# Mutating a minibinder against a Metamycoplasmataceae thioredoxin family protein

Target, a thioredoxin family protein from Metamycoplasmataceae: MFSLLKFKEAEEFIKNNPNNIIYLLFTTNWCGDCHMMMPICESVSYEYSNHDNISFIQVDAEEAGIFRKDSPYKVERVPTHVFIKNSKIRSIMYEYITKDIIINEIDQLRYEK

Starting binder: QSMVEIFISNYLKYRERILAFYARQYDKIVREYGGLSRLRNRLIRRLLRALESDLDALEIWYARKIIDELQ

In silico complex, binder last:
């Protein structure tokens, strides 16, 4: 359910889909906490599989070259969970977060105006 | 060491981390809301449902990994 994209592809997707809610997940291959978190993130994606306007994107932070650089995504550690609506970053969360927290954030964005 | 054994070991390690996290949240709820038994119990029930959901996700993911390896 998560699509692994290069960072440029992810940025283009965000720009071209302003009506989508986007769960953007930054990971690395060496990240043990990413391995723990990924089953939970995948489970979330399955719960929204019938929602075409909610997208799940994964980016390798080292491949993107932003893990050690200033960026609007503030990828200071991994995993970094970025929630986007209307092509704007709405929240950023770090490391282990529960499925309940992720679902609550996505649903808040779904129902806001 | 086989990939199956690695997957089982990782599952058990991450399960323990998740359980430790929820044990800390449980202690926090009891400490902060111990005198408000109706609210405390509601928060504990919500916490236990969230724990079950996280553990189910972990279990299903590693079960798939193991099944794929055995084929």
């Amino acid at each position: 359910m998560f699509s692994l994209l290069k960072f440029k592809e992810a940025e283009e997707f965000i720009k071209n889909n302003p009506n989508n809610i986007i769960y953007l997940l930054f990971t690395t291959n060496w990240c043990g906490d990413c391995h723990m978190m990924m089953p939970i993130c995948e489970s979330v994606s399955y719960e929204y599989s019938n929602h075409d306007n909610i997208s799940f994107i994964q980016v390798d932070a080292e491949e993107a070259g932003i893990f050690r650089k200033d960026s609007p995504y503030k990828v200071e550690r991994v995993p970094t969970h970025v929630f986007i609506k209307n092509s704007k970053i709405r929240s950023i969360m770090y490391e282990y977060i529960t499925k309940d927290i992720i679902i609550n954030e996505i649903d808040q964005l779904r129902y806001e105006k | 060491q086989s990939m199956v054994e690695i997957f089982i070991s990782n599952y058990l390690k991450y399960r323990e981390r998740i359980l430790a996290f929820y044990a800390r949240q449980y202690d926090k709820i009891v400490r902060e809301y111990g005198g408000l038994s109706r609210l405390r119990n509601r928060l504990i029930r919500r916490l236990l449902r969230a724990l079950e959901s996280d553990l189910d996700a972990l279990e299903i993911w590693y079960a798939r990994k193991i099944i794929d390896e055995l084929q």

Nothing was measured in the lab; the structures and the effect assigned to each mutation were all computed predictions.

## Trial 1: aspartate 54 to leucine, tryptophan 61 to valine

Both mutations lay in the binder's second helix. Asp54 rested against the target's Ile40 and Thr98 and hydrogen-bonded to Tyr96 and the Lys99 backbone, while binder Trp61 covered target Pro39. The pair came out far behind the starting design in the prediction, with no reliable binding mode. Leucine cannot make those hydrogen bonds and valine offers little surface, so either could have been responsible.

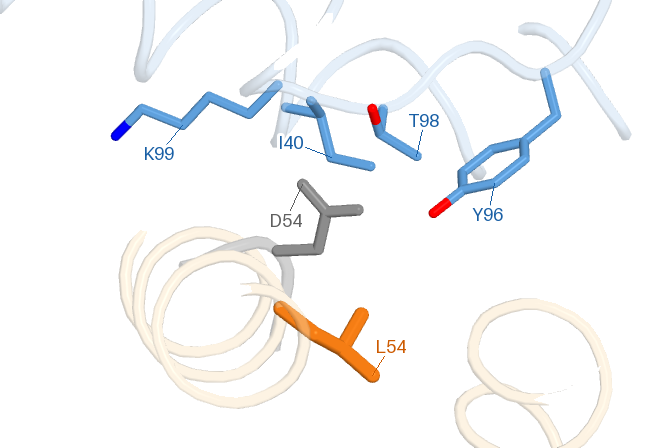
Aspartate 54 to leucine, overlaid on the earlier pose near target Ile40, Tyr96, Thr98 and Lys99, with the old side chain gray, the new orange and the target blue. Here and below, any dashes link polar atoms that lie close in one sampled model; the text follows the consensus of the predictions, so the two can differ.

## Trial 2: alanine 50 to leucine

Ala50, also in the second helix, just grazed the target's Asp100. Leucine was expected to reduce affinity, and the binder could not be placed confidently. A bulky hydrocarbon probably sat poorly beside the carboxylate.

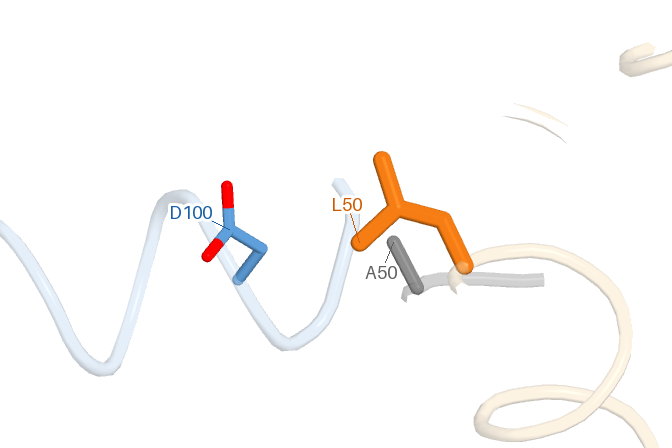
Alanine 50 to leucine, with target Asp100.

## Trial 3: tyrosine 22 to phenylalanine

In the first helix, Tyr22 brushed the target's loop residues Tyr96 and Thr98. Removing its hydroxyl put the variant far behind in the prediction. No dependable pose emerged, and such light contacts did not explain the loss.

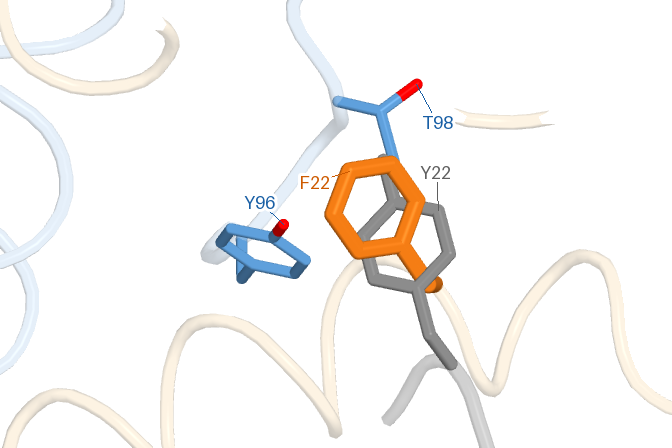
Tyrosine 22 to phenylalanine, overlaid on the earlier pose near target Tyr96 and Thr98.

## Trial 4: tyrosine 62 to isoleucine

Tyr62, in the second helix, had no consistent contact with the target. Isoleucine was expected to reduce affinity sharply and left the pose uncertain. The contacts offered no reason, though a beta-branched side chain may have unsettled the helix.

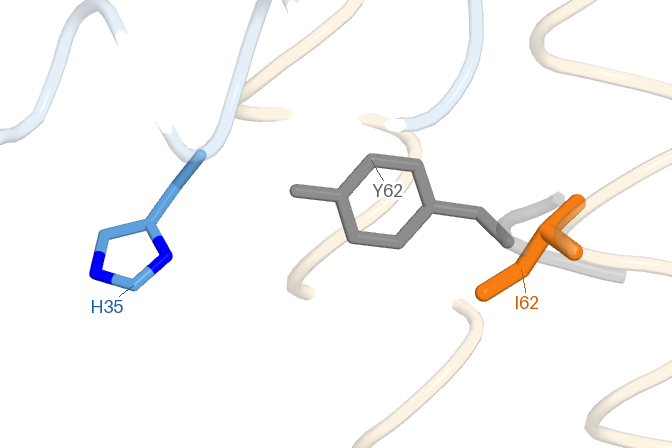
Tyrosine 62 to isoleucine, with target His35.

## Trial 5: alanine 50 to serine

This mutation added a hydroxyl to the alanine bordering the target's Asp100. It came out far ahead in the prediction and became the running best. Ser50 touched the target's Thr98 and Asp100 only lightly, but a small hydrogen-bond donor plausibly suited this polar spot better than alanine or leucine.

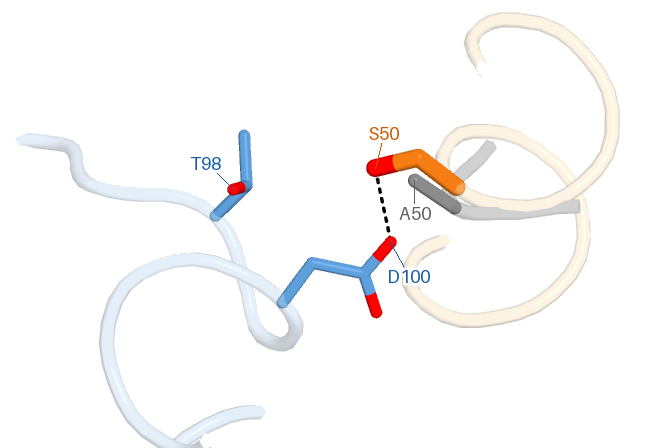
Alanine 50 to serine, with target Thr98 and Asp100.

## Trial 6: tyrosine 14 to arginine

Tyr14, in the first helix, lay against His35 and Met36 on a target helix. Arginine was expected to reduce affinity relative to the running best. It kept both contacts, so a flexible, charged chain presumably fitted them less well than a flat ring.

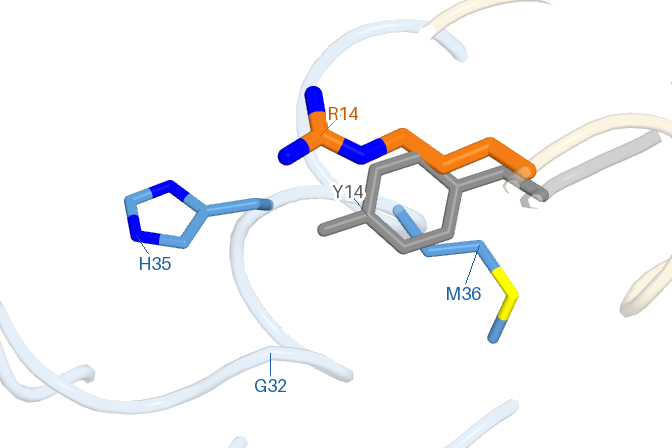
Tyrosine 14 to arginine, with target Gly32, His35 and Met36.

## Trial 7: aspartate 54 to phenylalanine

This time Asp54 changed alone, putting a ring in place of the carboxylate that bonded to the target's Tyr96 and Lys99 backbone. The variant fell far behind in the prediction, without a credible pose. Lost hydrogen bonds and crowding near target Ile40 were both likely causes.

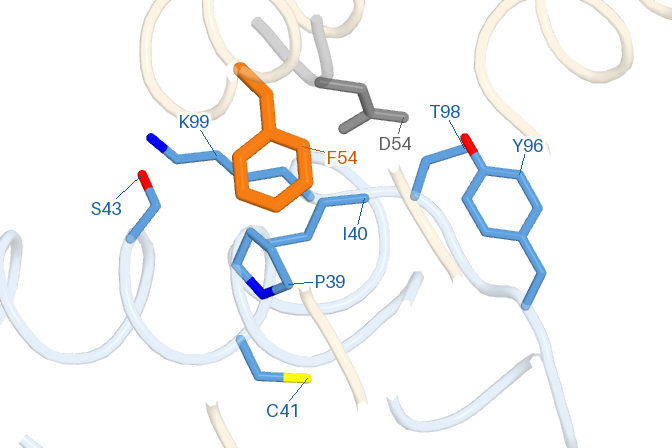
Aspartate 54 to phenylalanine, overlaid on the earlier pose near target Ile40, Tyr96, Thr98 and Lys99.

## Trial 8: tyrosine 62 to leucine

In the running best, Tyr62 skimmed the target's His35 and Pro39. Leucine came out about level in the prediction and was not kept. It made no lasting target contact, while binder Arg64 gained packing and a hydrogen bond with target Tyr46. Leucine favors helices more than isoleucine does, which might explain their different outcomes, although the isoleucine variant also lacked Ser50.

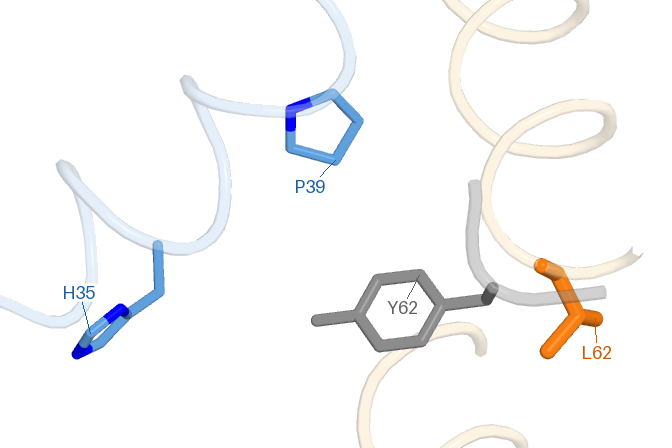
Tyrosine 62 to leucine, with target His35 and Pro39.

## Trial 9: tryptophan 61 to tyrosine

The binder's Trp61 leaned on target Pro39. Tyrosine was expected to enhance affinity and joined Ser50 in the running best. It covered the same proline, so the contacts did not explain the gain. Aromatic faces pair well with proline, and the smaller ring may simply have fitted more comfortably.

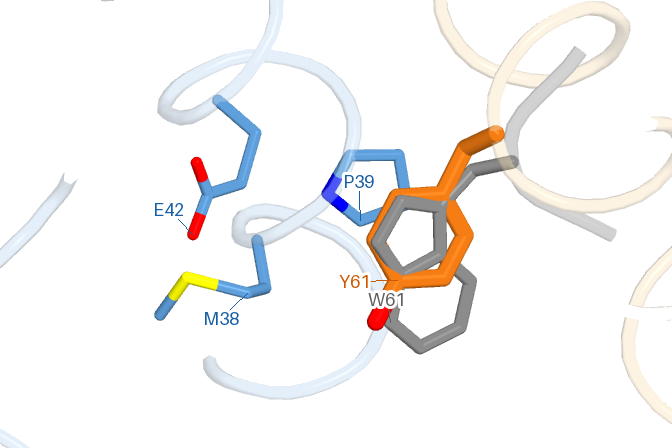
Tryptophan 61 to tyrosine, with target Met38, Pro39 and Glu42.

## Trial 10: phenylalanine 21 to tryptophan, tyrosine 22 to phenylalanine

Of these first-helix neighbors, Phe21 now lay against the target's Tyr96 and Thr98, and Tyr22 against Thr98. Together the mutations came out ahead in the prediction, and both were carried forward. Each new ring contacted both target residues, suggesting fuller coverage of the loop, while binder Arg17 left target Met36 and formed a salt bridge with Asp33. This trial could not divide the credit, but the contrast with trial 3 suggested that Phe22 depended on its surroundings.

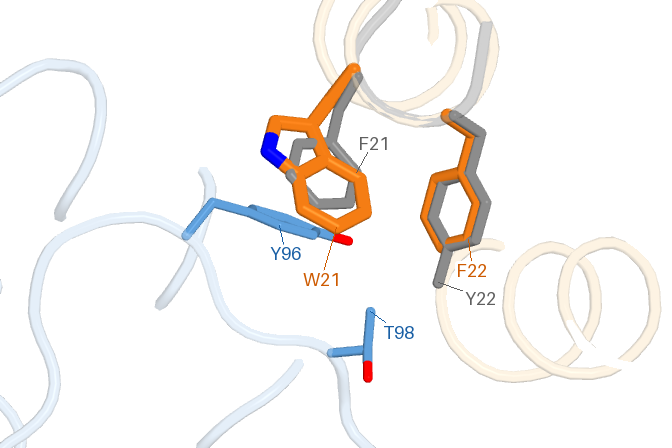
Phenylalanine 21 to tryptophan and tyrosine 22 to phenylalanine, with target Tyr96 and Thr98.

## Trial 11: asparagine 10 to aspartate

Asn10 sat in the first helix without a regular target partner. Aspartate was expected to leave affinity essentially unchanged and was not adopted. It too stayed clear of the target, probably leaving its charge in solvent, while binder Arg17 regained contact with target Met36.

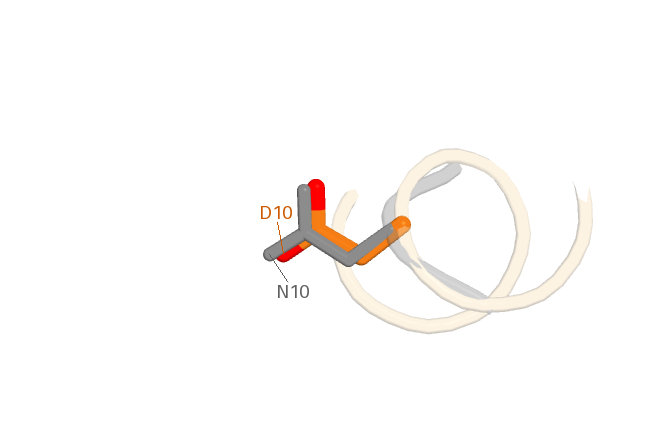
Asparagine 10 to aspartate, with no target residue near enough to draw.

## Trial 12: arginine 64 to lysine

Late in the second helix, Arg64 packed against the target's Tyr46 and hydrogen-bonded to it. The prediction put lysine roughly level with the running best, so arginine stayed. Lys64 lost those interactions, and binder Arg17 again reached target Met36. The Tyr46 contact therefore seemed dispensable.

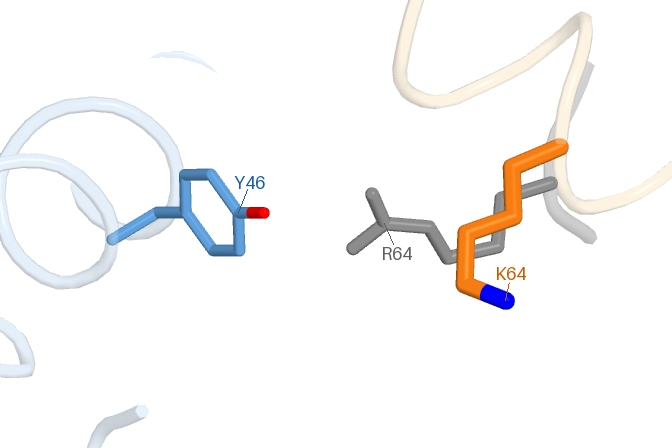
Arginine 64 to lysine, with target Tyr46.

## Trial 13: tyrosine 14 to phenylalanine

This mutation took the hydroxyl off the ring lying on the target's His35 and Met36. It was expected to reduce affinity greatly. The pose shifted, bringing Phe14 against target Asp33, Met36, Met37 and Tyr96. Binder Trp21 gained a hydrogen bond to the target's Tyr96 backbone, but binder Ile18 lost target Met36 and Phe22 left the loop. Since arginine had kept the original contacts, a polar tip may have discouraged position 14 from sliding toward more hydrophobic surface.

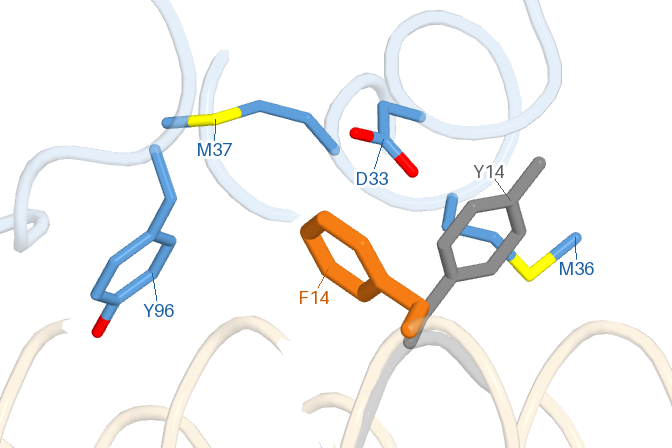
Tyrosine 14 to phenylalanine, with the old binder overlaid on the new pose near target Asp33, Met36, Met37 and Tyr96.

## Trial 14: tryptophan 21 to phenylalanine

Trp21, which covered the target's Tyr96 and Thr98, reverted to its starting identity while binder Phe22 remained. The reversion came out far behind in the prediction. Phe21 kept target Tyr96 but exchanged Thr98 for Asp33 and Met36. Tryptophan thus mattered, at least beside Phe22, probably because its broader ring held the helix over the loop.

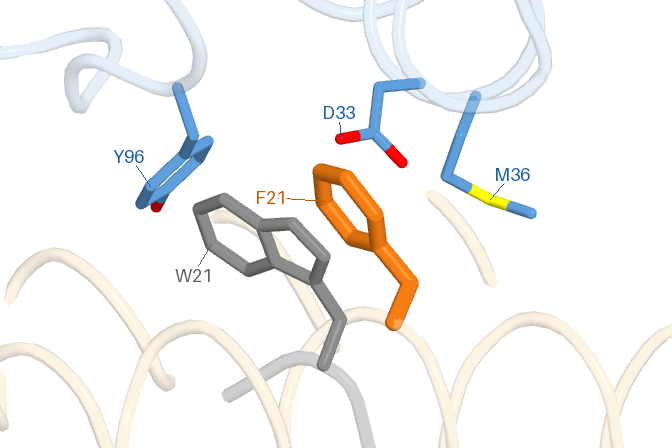
Tryptophan 21 to phenylalanine, with the old binder overlaid on the new pose near target Asp33, Met36 and Tyr96.

## Trial 15: tryptophan 21 to aspartate

Here the same indole over the target's Tyr96 and Thr98 gave way to a short acid. A large reduction in affinity was expected, and no convincing pose remained. Aspartate presumably offered too little packing surface and brought a charge that was costly to bury.

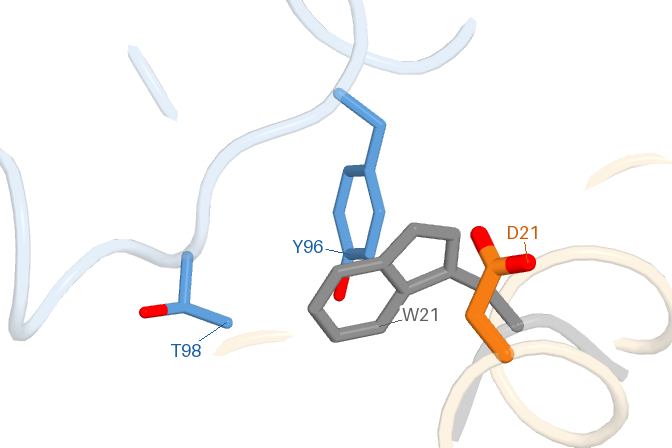
Tryptophan 21 to aspartate, with target Tyr96 and Thr98.

## Trial 16: arginine 17 to lysine, tyrosine 61 to arginine

Arg17, in the first helix, formed a salt bridge with target Asp33, while binder Tyr61 rested on target Pro39. The double mutant landed far behind in the prediction. Lys17 kept the bridge and added target Met36; Arg61 still met Pro39, but binder Leu58 no longer did. Poorer packing around the proline was a plausible cause, though neither mutation was tested alone.

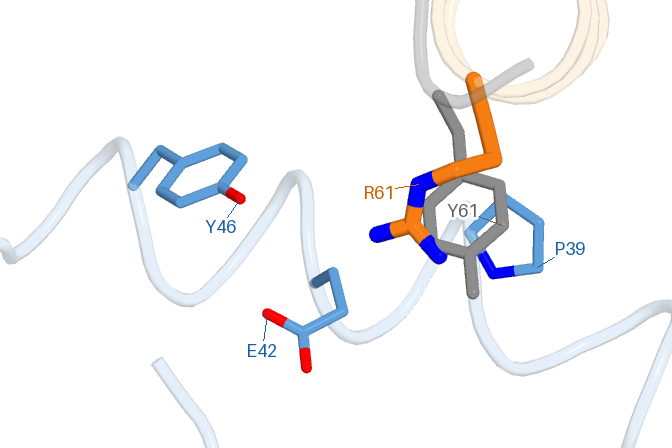
Tyrosine 61 to arginine, with target Pro39, Glu42 and Tyr46.

## Trial 17: phenylalanine 22 to leucine

The binder's Phe22 shared the target's Tyr96 and Thr98 with Trp21. Leucine was expected to reduce affinity substantially. It held no stable target contact, although binder Arg17 picked up target Met36. Hydrophobicity alone apparently could not replace the reach of a ring.

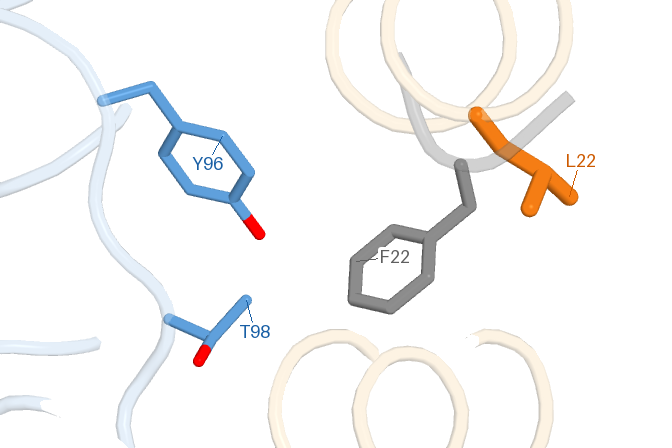
Phenylalanine 22 to leucine, with target Tyr96 and Thr98.

## Trial 18: isoleucine 18 to methionine, aspartate 54 to asparagine

Ile18, in the first helix, nestled against the target's Met36 and Tyr96, while binder Asp54 touched target Ile40 and Thr98 and bonded to Tyr96 and the Lys99 backbone. In the prediction, this pair came out far behind. Yet Asn54 kept all those interactions, Met18 added target Ile40, and binder Arg17 gained target Gly32 and Met36. The contacts did not explain the drop; weaker hydrogen bonds from a neutral amide or crowding by methionine were both possible.

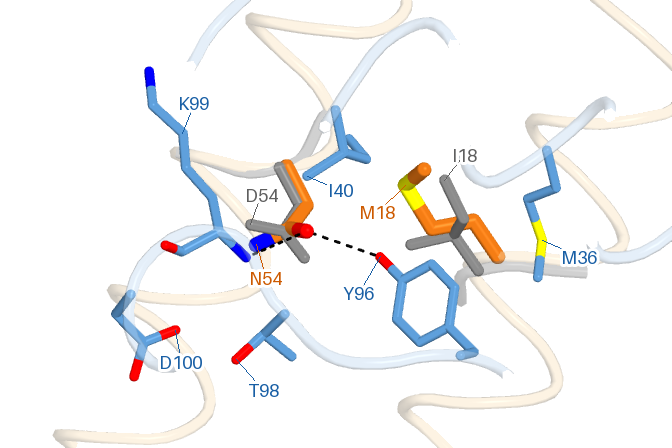
Isoleucine 18 to methionine and aspartate 54 to asparagine, with target Met36, Ile40, Tyr96, Thr98, Lys99 and Asp100.

## What the predictions favored for this target

The best design overall came from trial 10 and carried Trp21, Phe22, Ser50 and Tyr61. It finished far ahead of the start in the prediction, with a confidently modelled interface.

Final binder: QSMVEIFISNYLKYRERILAWFARQYDKIVREYGGLSRLRNRLIRRLLRSLESDLDALEIYYARKIIDELQ

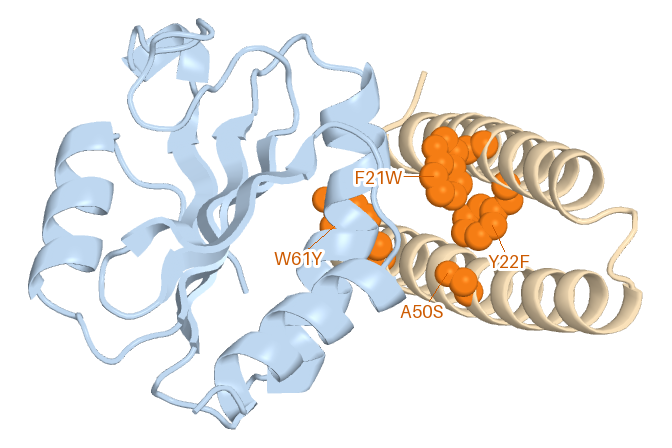
The final complex, with the target pale blue, the binder pale orange and side chains differing from the start shown as orange spheres.

On the binder's first helix, the predictions favored tryptophan at 21 paired with an aromatic ring at 22, covering the target's Tyr96 and Thr98, and tyrosine at 14 against His35 and Met36. Binder Ile18 packed between target Met36 and Tyr96, and binder Arg17 paired with target Asp33, though neither was varied alone.

On the second helix, they favored aspartate at 54, bonding to the target's Tyr96 and Lys99 backbone, and a small polar serine at 50, which hydrogen-bonded to target Asp100 in the final model. Tyrosine was preferred at 61, joining binder Leu58 over target Pro39, while binder Ala57 met target Ile40. Binder positions 10 and 64 tolerated conservative changes.

The predictions argued against large hydrophobic residues at binder positions 50 and 54, smaller side chains at 21 and 22, replacing Tyr14, and possibly beta-branching at 62. Added contacts were no assurance of better predicted affinity.